The target is a cysteine-rich CPCC domain-containing protein from Streptomyces: MSDSYPCPCCGHRVLSAMPSSYEICPVCFWEDDGAQFRWPTMSGGANKVSLIEAQRNYQDFGACDEHGRRYVRPPAEDEPLDPAWRPIDLTRDSFEDWAAEDRAPWPDDHSVLCWWLPTFWRRDHP

The starting design is a 71-residue minibinder: QIEIDPYELKKIISKYGNYERTILLDIDDDDKYHEMFFKKDGNTYIVVYVRNYKDNRIRIIRIIILLKEQQ

In silico complex, binder last:
């Protein structure tokens, strides 16, 4: 019944809007950059590391990157891990080529960018 | 320097022009410095802004407009 959304990096329900929100997660310090959300292998956005790397960093040492370690805190009791969220699995999840010249338009409904939702637009994409 | 609501920044990113990317320039104390790129009407806009990650206040430092190329 909460209007909160999972952080793409850590999965804790800390965001006040759908991902690509540009909010900064207080749990893992990931900034929800829309480009790095749509292209999760892209480094050098609002975060120096890519989203995929940030997810692994969070599992390994509790922050999106080394700089973030000074700024994170444990999730609060009202910030649970979203039961639908999971980290990206490149053997199951397909993403656009960030270098492609003919990029699809930005979607109006950002739920199509959420790999953990049934609305994910590249579900079943080879 | 112009101070804006974070909600206004999201509107710029989502509503005006074709967002390209944001680059992290620096983190100093509680301030996170950004350089945001987007295109509108053929022009490239570069917005340098700082966001305080404790209170979410955003200050626009500078806006640079690269005019569209003509043939």
């Amino acid at each position: 019944m909460s209007d909160s959304y999972p952080c793409p990096c850590c999965g804790h329900r800390v965001l006040s809007a759908m991902p690509s929100s540009y909010e900064i997660c207080p749990v893992c310090f990931w900034e929800d950059d829309g480009a790095q959300f749509r292209w999760p292998t892209m480094s050098g956005g609002a975060n120096k590391v890519s989203l995929i790397e940030a997810q692994r960093n969070y599992q390994d040492f509790g922050a999106c990157d080394e700089h973030g370690r000074r700024y994170v805190r444990p999730p609060a009791e009202d910030e649970p891990l979203d039961p639908a969220w999971r980290p990206i699995d490149l053997t199951r999840d397909s993403f656009e080529d960030w270098a492609a010249e003919d990029r699809a338009p930005w979607p109006d409904d950002h739920s199509v960018l959420c790999w953990w939702l049934p609305t994910f637009w590249r579900r079943d994409h080879p | 320097q112009i101070e804006i609501d974070p909600y206004e920044l999201k509107k710029i990113i989502s509503k005006y022009g074709n967002y390209e990317r944001t680059i992290l320039l620096d983190i100093d104390d509680d301030d996170k410095y950004h350089e945001m790129f987007f295109k509108k009407d053929g022009n490239t806009y570069i917005v340098v802004y700082v966001r305080n990650y404790k209170d979410n206040r955003i200050r626009i430092i500078r806006i640079i407009i690269l005019l569209k190329e003509q043939q």

The site combines target strand residues Y22, E23, I24, F29 and E31, a target loop running from G44 to K48, and a target helix bearing H67, R70 and Y71. Target D33 and W106 lie in other loops. The binder presents its first helix, several strands and their connecting loops. Below, target residues are always labelled as such, and all others belong to the binder.

All structures and binding effects here come from computation, not measurement. Each design is built on, and compared with, the best so far, called the incumbent.

The first design is K10->R, at a helix position with no steady target contact. The substitution is predicted to be harmful, and the complex cannot be placed with confidence. Charge is conserved, and the starting contacts offer no explanation.

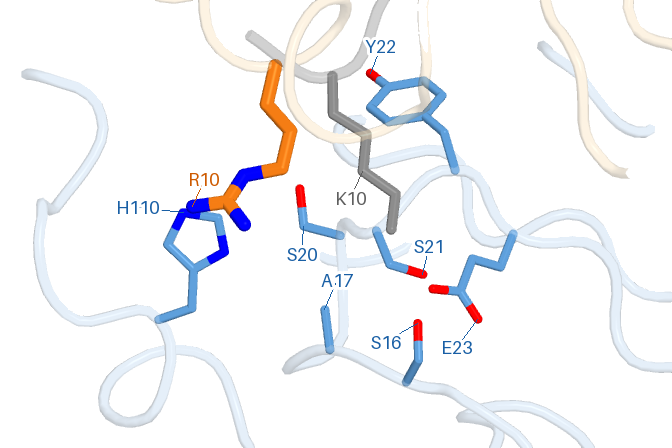
K10->R near target S20, S21 and Y22, with the old side chain gray, the new one orange and target residues blue. Here and below, any dashes link polar atoms that lie close in one sampled model; the text counts only contacts that most of the models share.

In L24->M + D29->S + Y49->E, the original strand leucine makes a backbone hydrogen bond with target G45 and rests against target A46 and K48. D29 only grazes target Y71, as Y49 does target E31. The result is a predicted loss. No reliable binding geometry emerges, and the cause cannot be assigned to one substitution.

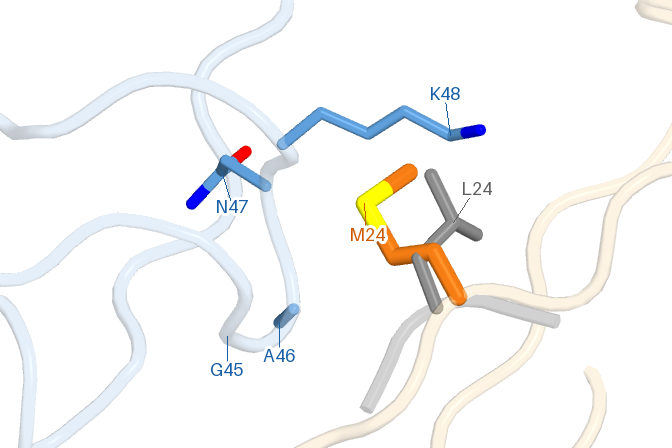
L24->M beside target G45, A46 and K48, with the variant laid onto the earlier pose.

I13->N + R21->I replaces a helix residue lying against target Y22 and a strand residue that touches target M42 and hydrogen-bonds to the target G44 backbone. This design is a poorer predicted binder, and its placement is uncertain. Putting an amide against an aromatic ring and removing a hydrogen-bond donor could each contribute.

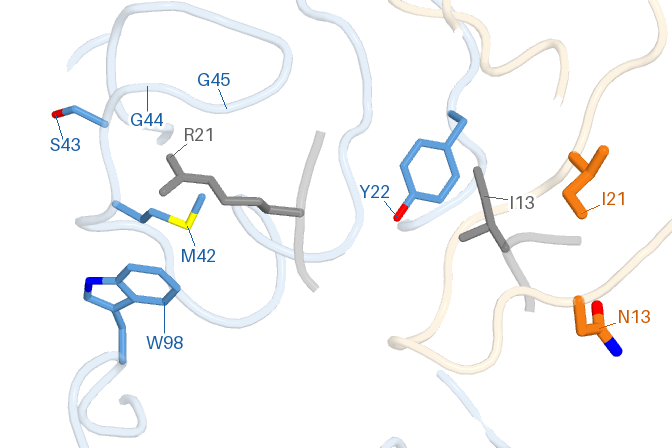
I13->N + R21->I near target Y22, M42 and G44, with the variant laid onto the earlier pose.

Y53->I alters a loop tyrosine that sits against target I24, F29 and Y71. It brings a predicted gain and becomes the incumbent. Isoleucine keeps the contacts with target F29 and Y71, while D30 gains a hydrogen bond to target Y71 and H34 loses one to target E31. A compact aliphatic group probably fits among these rings more easily than another ring does.

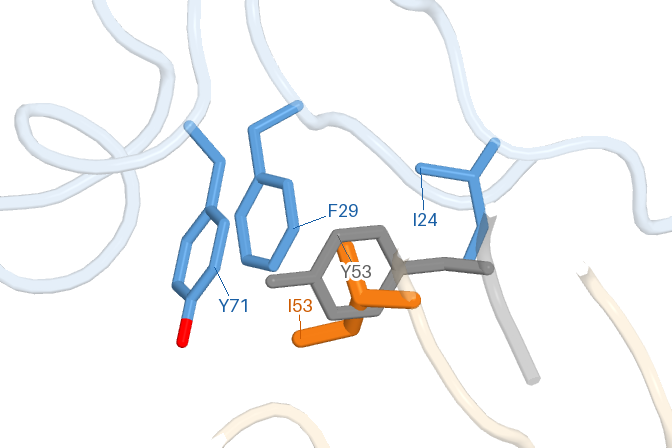
Y53->I with target I24, F29 and Y71.

K32->R changes a second-strand lysine that forms a salt bridge with target E31. The outcome is a predicted loss. Arginine instead lies against target F29 and hydrogen-bonds to the target A46 backbone. H34 recovers its bond to target E31, but I27 leaves target F29. In this pose, the new contacts apparently do not repay the lost ion pair and packing.

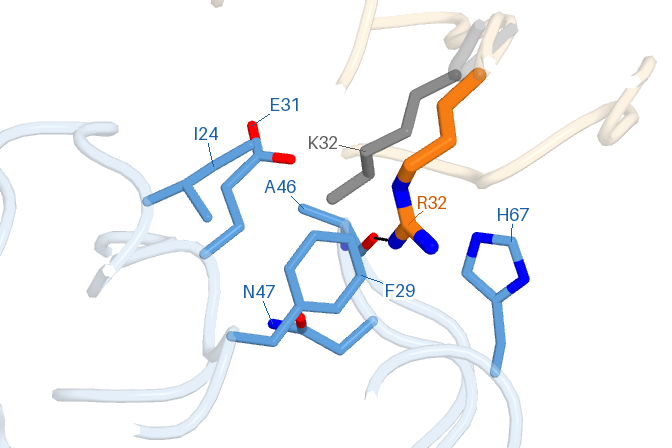
K32->R among target F29, E31 and A46.

N18->E + I23->E + L24->S acts on the first strand, where N18 skims target W106, I23 skims target G44 and G45, and L24 pairs with target G45. The combination is predicted to be harmful. The binder shifts: E18 meets target W106, S24 hydrogen-bonds to the backbone of target G45 and A46, and Y19 reaches target D33 and A35. T22 loses its backbone bond to target A46, and I27 leaves target F29 and H67. E23 finds no partner for its charge, which may be costly.

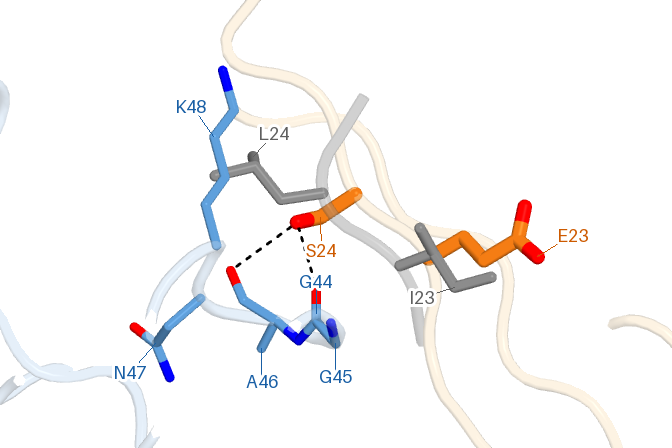
I23->E and L24->S along the target loop from G44 to K48.

I23->M + L24->W + K54->F revisits the two strand positions facing target G45, along with a loop lysine in marginal contact with target Y71. A large predicted loss follows, with no dependable pose. Tryptophan may crowd the target loop, though its effect is not isolated.

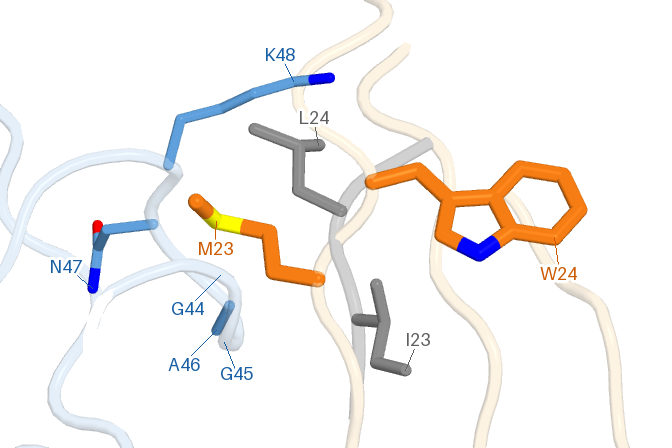
I23->M and L24->W beside target G44 to K48, with the variant laid onto the earlier pose.

N18->H + L24->I again replaces the asparagine near target W106 and the leucine on the target loop. It is a poorer predicted binder. In a shifted pose, H18 hydrogen-bonds to target R103, while I24 retains only packing with target A46. Both I24 and T22 now lack the earlier backbone bonds to the loop, which plausibly accounts for the loss.

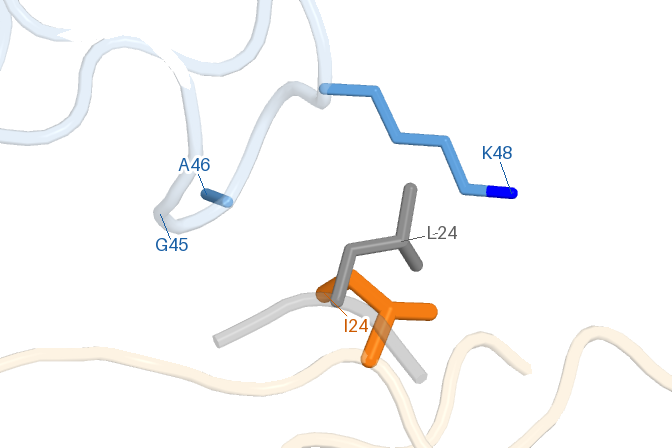
L24->I with target G45, A46 and K48.

I13->V + N18->D + L24->S pairs substitutions at those same positions with one at the helix isoleucine touching target Y22. This design yields a large predicted gain and becomes the incumbent. The binder shifts, bringing P6 and L9 alongside V13 on target Y22, with P6 also against target E23. D18 rests on target W106, and S24 hydrogen-bonds to the backbone of target G45 and A46. These contacts seem to outweigh the loss of the T22 backbone bond and the I27 packing. Serine also appeared in a losing design, so the credit belongs to the combination, which here keeps I23.

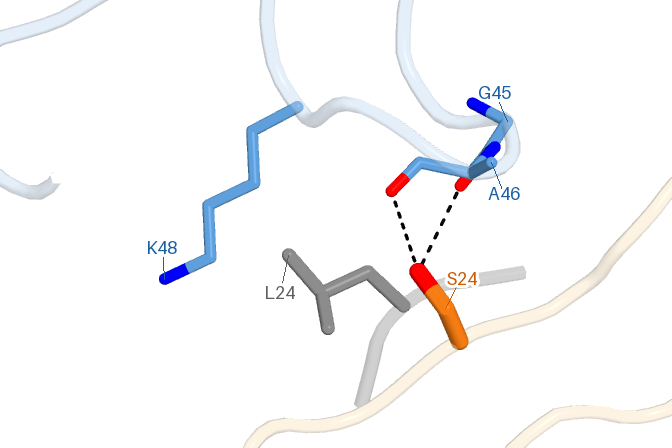
L24->S with target G45, A46 and K48.

K32->R is now tested where lysine both pairs with target E31 and hydrogen-bonds to the target A46 backbone. This time it is predicted to be harmless, with no clear gain, and the incumbent stays. Arginine preserves both interactions, while D26 bonds to target H67 and H34 touches target E31. Keeping the salt bridge probably explains the difference from the earlier attempt.

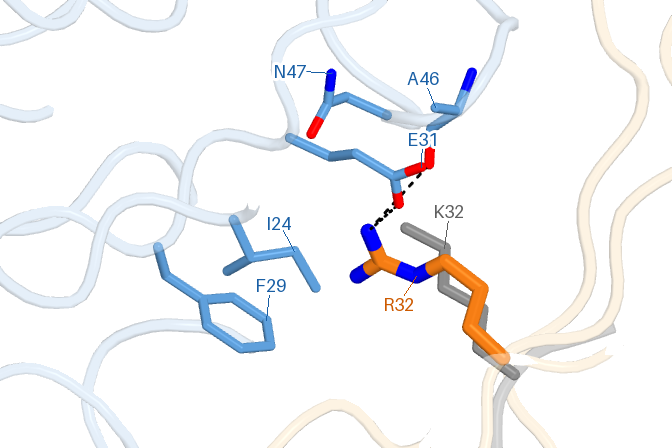
K32->R with target E31, A46 and N47.

K10->P + D29->G replaces residues that are engaged in the current pose. K10 hydrogen-bonds to the backbone of target P19 and S20 and lies on target Y22. D29 forms a salt bridge with target R70 and a backbone hydrogen bond to target Y71. The predicted loss is large, and no trustworthy complex results. Both charged side chains are gone, and proline may also distort the helix.

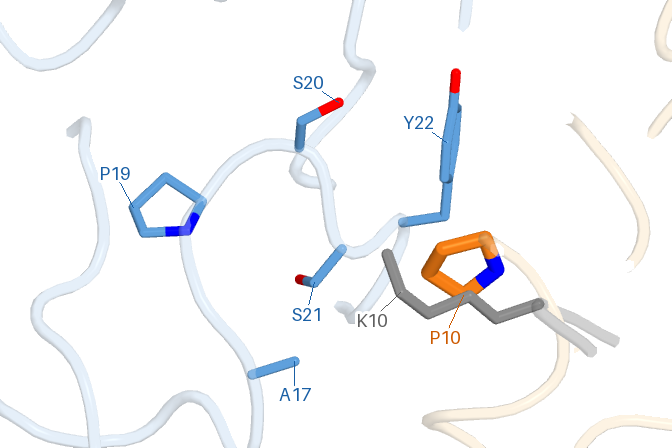
K10->P near target P19, S20 and Y22.

L9->F enlarges a helix residue resting on target Y22, and is predicted to be harmful. Phenylalanine keeps that contact, and K10 reaches target H110. However, D18 leaves target W106, and Y19 gives up target D33 while gaining target W39. The ring may reseat the binder at the expense of these strand contacts.

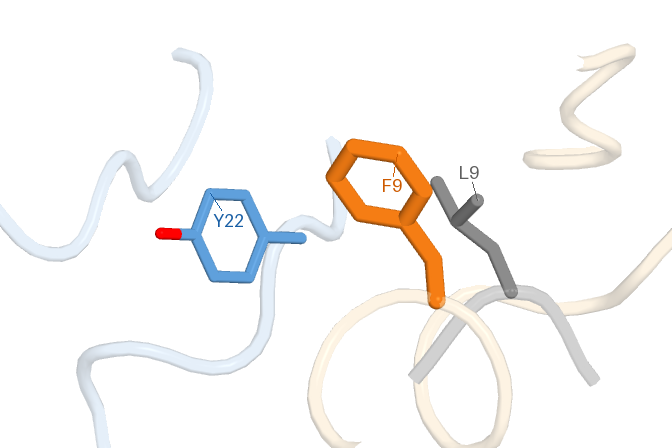
L9->F against target Y22.

K10->R + R51->L alters the helix lysine bonded to target P19 and S20, plus a third-strand arginine that bonds to the target Y22 backbone, touches target I24 and pairs with target E31. The design is a far poorer predicted binder. L51 lies against target I24 and E31, R10 bonds to the target M18 backbone instead, and the binder shifts, pulling P6 off target Y22 and E23. Leucine beside a carboxylate is a likely liability, but R10 was also unfavorable alone.

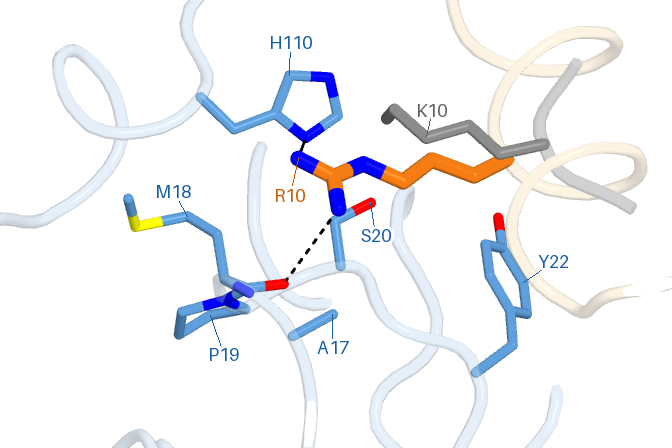
K10->R near target M18, S20, Y22 and H110, with the old binder laid onto the new pose.

In L9->A + D18->P + D26->L, the original residues respectively touch target Y22, touch target W106, and brush target K48 and H67. Together the substitutions cause a large predicted loss. The pose moves, with P18 still on target W106 and L26 reaching target F29 and Y71. A9 makes no steady contact, P6 leaves target Y22, and K10 loses its bond to target S20. The new packing apparently cannot compensate for loosening the helix.

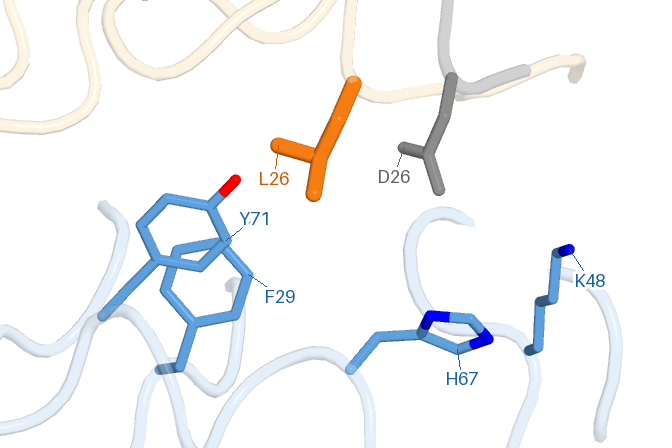
D26->L among target F29, K48, H67 and Y71.

K32->R + I53->V changes the lysine bridging target E31 and A46 and the isoleucine now touching target I24, F29 and Y71. The pair is predicted to be helpful and becomes the incumbent. Both positions keep their partners, while D30 hydrogen-bonds to target Y71, K54 settles against that ring, and H34 touches target E31. Since arginine alone was neutral on this background, valine probably supplies the gain, alone or with arginine, by letting the loop sit closer.

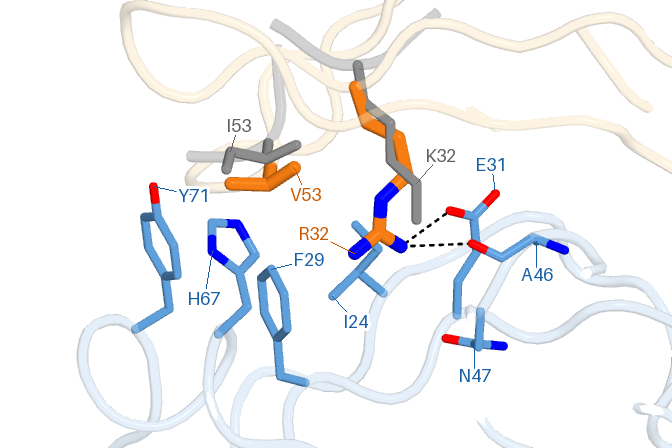
K32->R + I53->V with target I24, F29, E31, A46 and Y71.

V13->I + V53->Y restores the starting residues where valines touch target Y22 and the target I24, F29 and Y71 patch. The result is a large predicted loss. I13 still meets target Y22 and Y53 additionally reaches target H67, but R32 loses its salt bridge to target E31 and Y19 its packing on target D33. Extra bulk probably displaces neighboring contacts, consistent with the earlier substitutions at position 53, although I13 may share the blame.

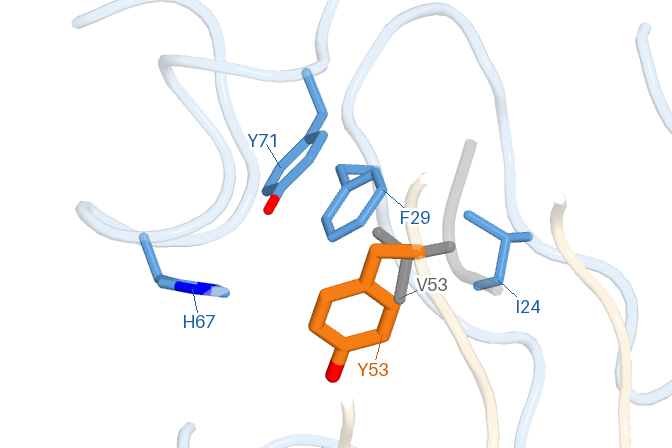
V53->Y with target I24, F29, H67 and Y71.

The best design carries I13->V + N18->D + L24->S + K32->R + Y53->V. It is a far better predicted binder than the start, with a confidently modelled interface: QIEIDPYELKKIVSKYGDYERTISLDIDDDDRYHEMFFKKDGNTYIVVYVRNVKDNRIRIIRIIILLKEQQ

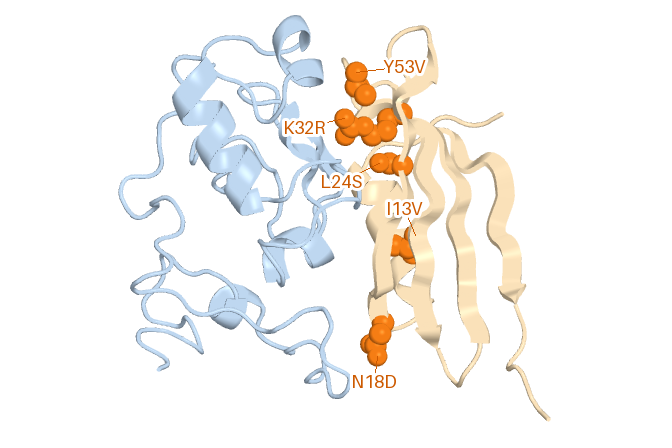
The final complex, with the target pale blue, the binder pale orange and side chains that differ from the start as orange spheres.

The predictions favor modest nonpolar side chains against this target's aromatic surfaces. P6, L9 and V13 gather around target Y22, joined by M36, while position 53 does best with valine against target I24, F29 and Y71. Phenylalanine at position 9 and tyrosine at position 53 are worth avoiding.

The favored polar contacts are specific. Position 10 prefers lysine, which bonds to the backbone of target P19 and S20. Serine at position 24 bonds to the backbone of target G45 and A46, and is favored in company with V13, D18 and I23. D18 rests on target W106, while Y19 hydrogen-bonds to target D33. Target E31 is best served by R51, H34 and a basic residue at position 32 that keeps its salt bridge, and D30 complements target R70 and Y71. Designs that introduce proline into the helix or first strand, put large side chains at position 24, or strip charge from these contacts are all predicted to bind less well, though these changes were tested only in combinations.